# A nanobody against the strands of a DUF3887 protein

A tyrosine lies on one strand of the target, a DUF3887 domain-containing protein from Alphaproteobacteria, and all three binding loops (CDRs) of the starting nanobody reach it. Its ring offers a broad surface for nonpolar contact, while its hydroxyl can form hydrogen bonds. All structures and effects on binding described here come from computational prediction, and none from a laboratory experiment.

The target sequence, which may be one domain of the protein: MKKTLKSLLAVMVLSGCAAVRYDNAADDVLRKMNAAYANRDVDAFMQNISPDFTGNVKDLKLAVENDFVGFVSVDFNTYVAETVFDKETRIVRAKVLFLRSAKSARFGTDNQSGETTLEFDVDENGGLKLRDMPYPALYGLITP

The starting nanobody, 112 residues long: EVQLVESGGGLVQAGGSLRLSCVASGIDISSDAVAWYRQPPGNERDWVATILGGPTAYADSVKGRFTVSRDNAKNTLYLQMNSLEPEDTATYYCWDKGASIWGQGTLVTVSS

In silico complex, binder last:
Amino acid sequence: MKKTLKSLLAVMVLSGCAAVRYDNAADDVLRKMNAAYANRDVDAFMQNISPDFTGNVKDLKLAVENDFVGFVSVDFNTYVAETVFDKETRIVRAKVLFLRSAKSARFGTDNQSGETTLEFDVDENGGLKLRDMPYPALYGLITP
Amino acid sequence: EVQLVESGGGLVQAGGSLRLSCVASGIDISSDAVAWYRQPPGNERDWVATILGGPTAYADSVKGRFTVSRDNAKNTLYLQMNSLEPEDTATYYCWDKGASIWGQGTLVTVSS
């Protein structure tokens, strides 16, 4: 049974899955950001960042660029475990599991893993843009 | 053929413990996100716990009481459930992200 988040009566799998639409949308955005790292494409990465990003957007862009210069690769495996949507603010908070491997030609590989909570803005088309990351940031390892 | 088979459900008194198993065949779960969900009677299926490689995450309602783990040699996902409450009564399902496949479920009934 397919239920949309637009149904005020639908808590069900509704059945379900009040959070399901945003779980997939958040996972899609993470896939795009992770692919941008794999392709070393800072412009593709920044397309996923909210104009209302709470940190310094220029510093984030520089940190991502620094990662591409400083590491041979930074590889991500991510999973969105659940999302919570605040209808009034239109903010989605996503609980994300991650594995991150940052390979340096000089200093070897740094492997980190854990859980983080990312915040996304919902745009007028239902797409998600990254609004906030807690310290330590999942993306942008080499800060300016 | 890709298949997930849950077992270990049953009737237990509140405060008790159960361990659920999910045996995977036709797919290697060691490198994928695998999860437990539960469906209480007459209600929607709720997320319980996930393991991705090493890291784990839990729904708030089970944190501290449930532990998800994996045995790669047996291609099996586990859910250790301690301090069970009547509200934990549900059919528990295993899910694999890579294959987008569910198991058939195992019923857990917690009596007061």

Residues are numbered sequentially along each chain, without an antibody numbering scheme. The tyrosine is the target's Tyr79, and the binder meets it with Ala33 in CDR1, Thr50 in CDR2, and Trp95 and Lys97 in CDR3. That lysine also forms a salt bridge with Asp27 on a target helix. The binder's Leu52 and Pro55 cover a strand patch around the target's Leu97 and Leu99, and framework Trp47 rests against the target's Ala81 and Glu82.

Each design applies one or more swaps to the running best, initially the starting nanobody, and is compared with it.

## The CDR2 turn and CDR3

The first design combines P55L in CDR2 with S100D in CDR3 and is predicted to improve binding. The binder's Pro55 lies against the target's Leu99, Ser113 and Gly114. Leu55 keeps the contact with Gly114 but otherwise turns to the target's Leu97, a natural partner for a branched, nonpolar side chain. Position 100 makes no lasting contact as either serine or aspartate.

The binder also shifts on the target: its Asp32 gains a hydrogen bond to the target's Asn77, and its Tyr58 loses a backbone hydrogen bond to the target's Lys95. The leucine pairing is a plausible source of the gain, although neither swap is tested alone. Both carry forward into the new running best.

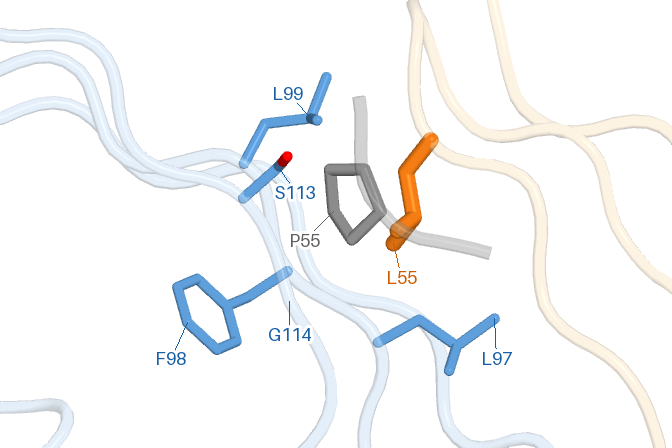
P55L near the target's Leu97, Phe98, Leu99, Ser113 and Gly114, with the old side chain in gray, the new one in orange and target residues in blue. Each close-up shows one of several predicted models, with close polar atoms joined by dashes; the discussion ignores those that don't recur across predictions.

Next comes A99V in CDR3, which is predicted to impair binding severely. The binder's Ala99 has no persistent contact with the target, yet with valine there the model cannot place the nanobody reliably. The contacts do not explain this. Valine branches close to the backbone and might disturb the shape of the loop. The alanine stays.

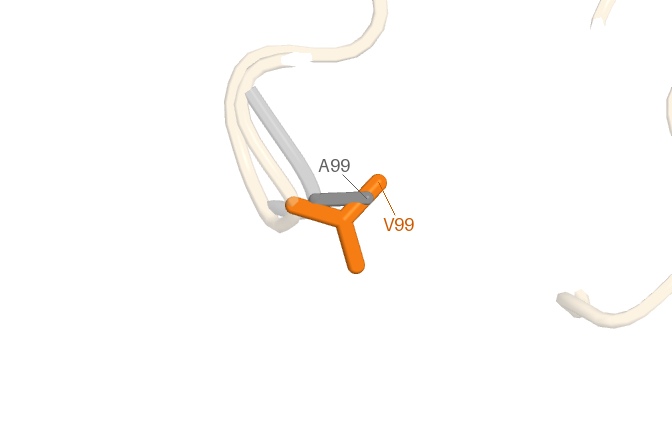
A99V overlaid on the earlier design's pose, with no target residue near enough to draw.

Pairing G53I in CDR2 with K97S in CDR3 is predicted to be highly damaging. In the running best, the binder's Gly53 only grazes the target's Leu99, and its Lys97 donates a hydrogen bond to the backbone of the target's Thr78. After the swaps, no dependable binding arrangement emerges. Serine is probably too short to reach that backbone, and isoleucine may crowd a turn that previously has no side chain at that spot. This design cannot separate the two effects, and neither swap is kept.

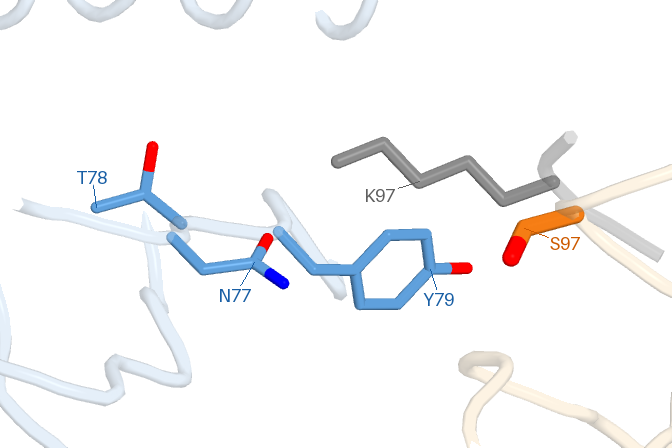
K97S beside the target's Asn77, Thr78 and Tyr79.

## The loops around the target's Tyr79

I29F, a single swap in CDR1, is predicted to be advantageous. Neither isoleucine nor phenylalanine at this binder position touches the target consistently, and the hydrogen bond from the binder's Asp32 to the target's Asn77 is actually lost. The gain therefore has no visible source at the interface, though the larger ring might help settle CDR1 against the body of the nanobody. Phe29 joins the running best.

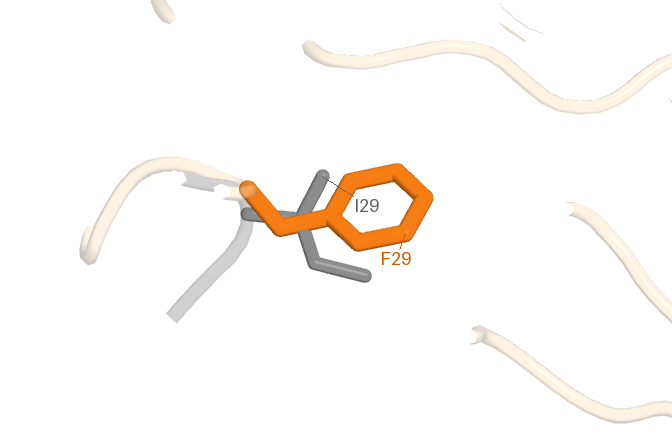
I29F with the old binder overlaid on the new pose and no target residue within drawing range.

With A33M in CDR1 and G53T in CDR2, the next design is predicted to impair binding. The binder's Met33 contacts the target's Tyr79, as the alanine does. Thr53 replaces glycine's faint contact with the target's Leu99 by a backbone hydrogen bond to the target's Ser113. Next door, however, the binder's Leu52 loses its contacts with the target's Leu97 and Phe98. One reading is that the added bulk, from either swap or both, displaces CDR2, and the new hydrogen bond does not repay the lost nonpolar contact. The running best is unchanged.

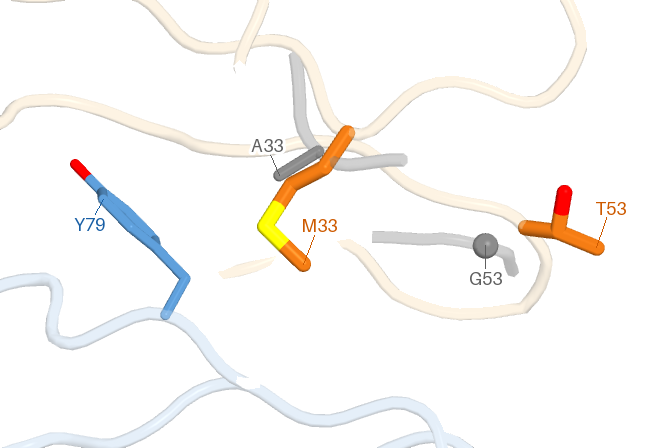
A33M and G53T with the target's Tyr79, the old binder overlaid on the new pose.

A33N in CDR1 together with Y58R in CDR2 is predicted to be very damaging. Beforehand, the binder's Ala33 sits against the target's Tyr79 and its Tyr58 brushes the target's Lys95. Afterwards, the complex is too uncertain for contacts to be assigned. Asparagine brings a larger, polar group to a spot that a methyl fills, and arginine brings positive charge near a lysine. Either could be responsible, and both are dropped.

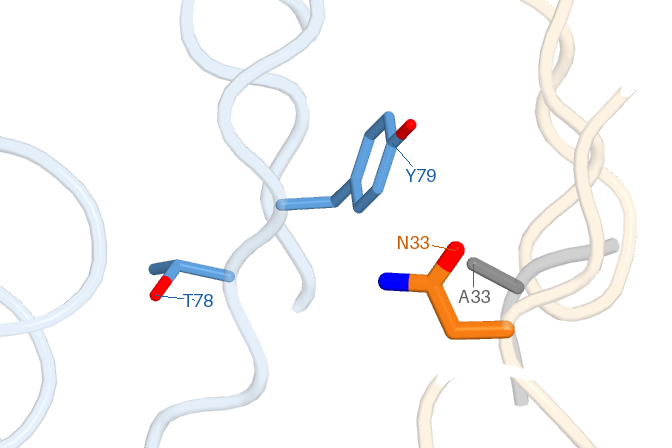
A33N next to the target's Thr78 and Tyr79.

A99V returns, now on a binder carrying Phe29, and is again predicted to impair binding greatly. The binder's Ala99 still has no stable partner on the target, and the valine version again finds no trustworthy placement. Seeing this on two backgrounds suggests that the position matters indirectly, so a lack of contacts does not make a residue free to change. Ala99 is retained.

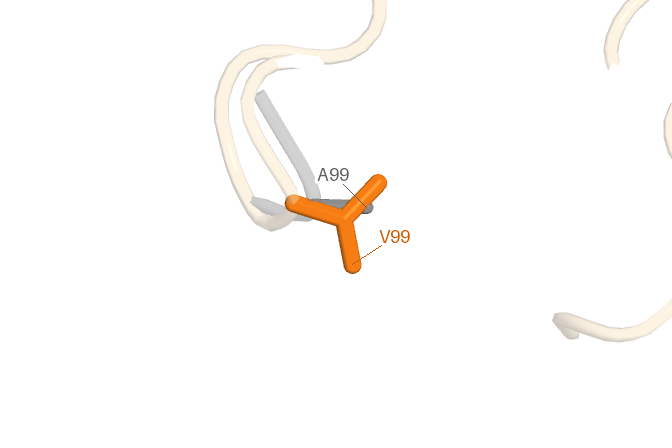
A99V laid onto the running best's pose, where no target residue lies close enough to show.

For D32E in CDR1 combined with T50L in CDR2, the prediction is a severe impairment of binding. The binder's Asp32 has only a glancing contact with the target's Asn77 at this stage. Its Thr50 does more, hydrogen bonding to the target's Tyr79 while nestling against both that ring and the target's Leu97. The swapped design has no well-defined position on the target. Leucine is bulkier than threonine and lacks its hydroxyl, which makes T50L the likelier cause, but the longer glutamate cannot be cleared. Neither goes forward.

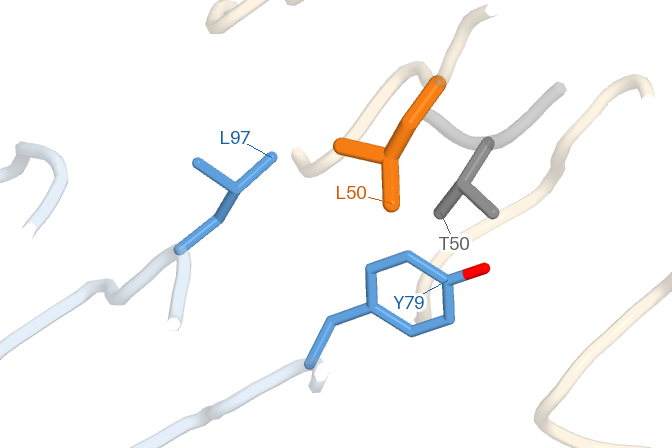
T50L with the target's Tyr79 and Leu97.

## Binder positions 97 and 55

A design with D32G in CDR1 and K97G in CDR3 is predicted to be strongly damaging. The binder's position 32 remains in marginal contact with the target's Asn77. Lys97, however, lays its long side chain against the target's Tyr79, whereas Gly97 has no steady contact. Elsewhere, a salt bridge between the binder's framework Asp60 and the target's Lys95 disappears. Losing these contacts could explain the result, as could loosening two loops with glycine. Both swaps are set aside.

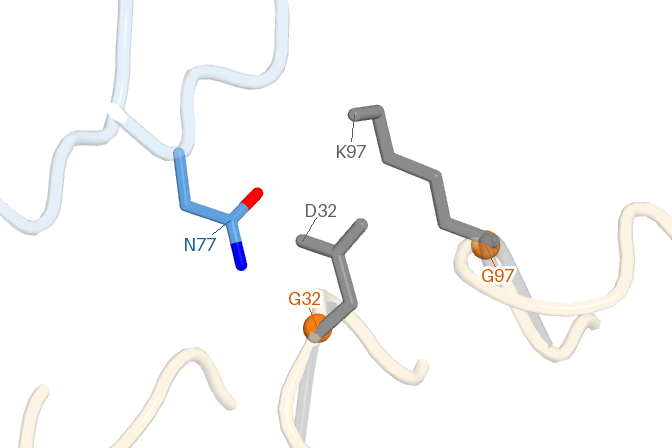
K97G and D32G with the target's Asn77, the old binder overlaid on the new pose.

L55F, alone in CDR2, is predicted to impair binding substantially. The binder's Leu55 touches the target's Leu97 and Gly114. Phenylalanine keeps Gly114 but leaves Leu97, lying along the target's Ser113 and Glu115 instead. The ring thus trades a nonpolar partner for polar ones, probably because it fits poorly where leucine sits. Being hydrophobic is apparently not enough here, and Leu55 remains.

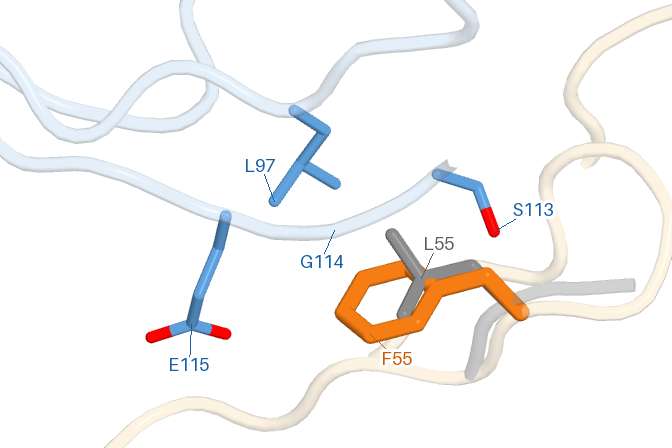
L55F among the target's Leu97, Ser113, Gly114 and Glu115, with the old binder overlaid on the new pose.

On its own, K97G is predicted to be highly damaging. It removes the CDR3 side chain that lies against the target's Tyr79, and the model no longer settles on a credible complex. Losing the lysine is therefore enough for a large predicted penalty without any help from D32G. The running best keeps Lys97.

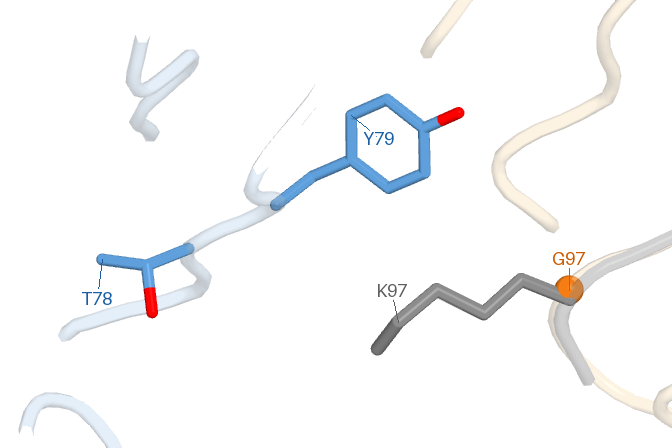
K97G near the target's Thr78 and Tyr79, overlaid on the earlier design's pose.

K97M, at the same binder position, is also predicted to impair binding severely. Methionine is long and flexible and could in principle cover the target's Tyr79 as lysine does, yet no reliable arrangement results. It lacks the charged amino group, which in earlier models reaches the target's Asp27 or the backbone of its Thr78. The likely lesson, consistent with the serine and glycine designs, is that this position needs a positive tip as well as length. Methionine is not adopted.

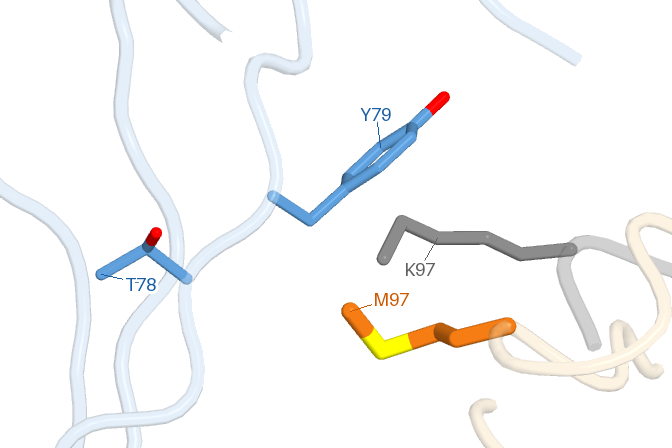
K97M beside the target's Thr78 and Tyr79.

## CDR2 over the target's Leu97

The CDR2 pair A57L and Y58I is predicted to be very damaging. The binder's Ala57 rests on the target's Leu97, and its Tyr58 skims the target's Lys95. With both replaced, the nanobody's placement becomes uncertain. Leucine may be too large for the space that alanine occupies, or isoleucine may remove support that the tyrosine ring gives the binder's own strand. The cause is unresolved, and the running best stands.

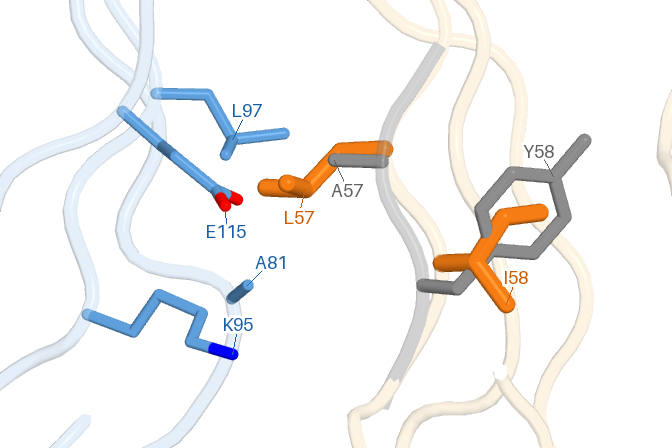
A57L and Y58I overlaid on the earlier design's pose, near the target's Ala81, Lys95, Leu97 and Glu115.

Combining S30L in CDR1 with A57G in CDR2 is predicted to improve binding greatly. The binder's position 30 makes no sustained contact before or after, and Gly57 touches the target's Leu97 more lightly than alanine does. The gains appear elsewhere: the binder's Leu52 now contacts the target's Asn77, Leu55 reaches the target's Ser113, and Lys97 forms the salt bridge with the target's Asp27 seen in the starting design.

Removing a methyl group may let CDR2 seat more closely, which would fit the poor showing of the design with leucine at 57. Leu30 could equally be acting through the shape of CDR1, so the credit belongs to the pair. This design becomes the running best.

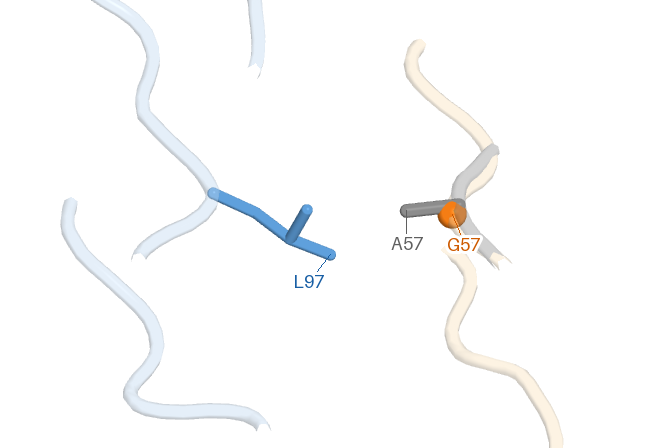
A57G by the target's Leu97, with the old binder overlaid on the new pose.

L52R with L55Y, both in CDR2, is predicted to impair binding sharply. In the running best, the binder's Leu52 spans the target's Asn77, Leu97, Phe98 and Leu99, while its Leu55 covers the target's Leu97, Ser113 and Gly114. The swapped design yields no convincing complex. Arginine puts a charge onto a largely nonpolar patch, and tyrosine probably meets the same shape problem as phenylalanine, though their shares are unknown. Both leucines stay.

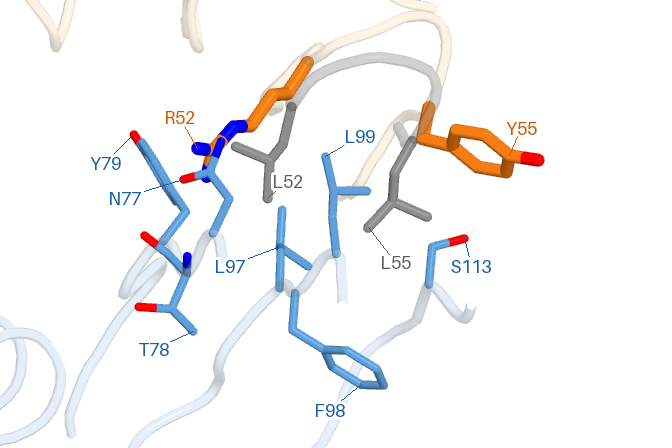
L52R and L55Y overlaid on the earlier design's pose, near the target's Asn77, Tyr79, Leu97, Phe98, Leu99 and Ser113.

## The whole interface

The best design overall carries I29F, S30L, P55L, A57G and S100D. It is predicted to bind far better than the starting nanobody, and its interface is modelled with confidence.

Its sequence is: EVQLVESGGGLVQAGGSLRLSCVASGIDFLSDAVAWYRQPPGNERDWVATILGGLTGYADSVKGRFTVSRDNAKNTLYLQMNSLEPEDTATYYCWDKGADIWGQGTLVTVSS

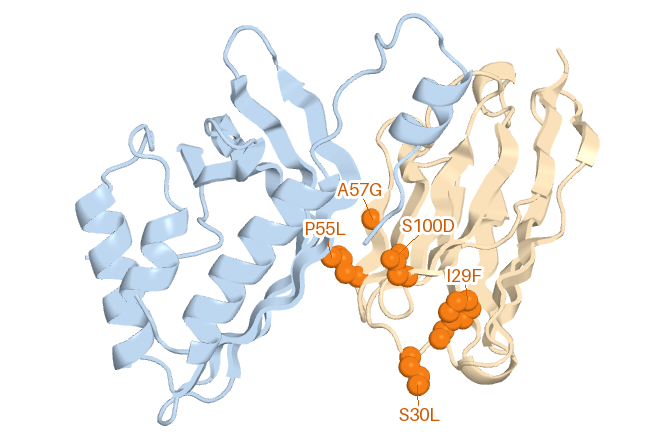
The whole final complex, with the target in pale blue, the binder in pale orange and the side chains that differ from the start as orange spheres.

In this model, the binder's Asp32 again hydrogen bonds to the target's Asn77, and the framework contributes broadly. The binder's Tyr37 hydrogen bonds to the target's Lys2 and Tyr79, its Trp47 lies against the target's Ala81, Glu82 and Lys95, and its Glu44 and Asp60 form salt bridges with the target's Arg21 and Lys95, respectively. No design tests these framework positions.

Around the target's Tyr79, the predictions favor a close-fitting set of binder residues: small Ala33, Thr50 with its hydroxyl, aromatic Trp95 and Lys97. The lysine has the most direct support, and its length and charge let it lie on the ring while reaching the target's Thr78 and Asp27. Over the target's Leu97 and Leu99, they favor leucines at binder positions 52 and 55, with glycines at 53 and 57. Away from direct contact, they favor Phe29 and Ala99 in the binder, while Leu30 and Asp100 are supported only alongside other swaps.

The swaps to avoid, on these predictions, are an uncharged residue at binder position 97, an aromatic ring at 55 and valine at 99. Extra bulk at 33, 50, 53 or 57, a charge at 52 and replacement of Tyr58 also look unfavorable, although that evidence comes only from paired swaps.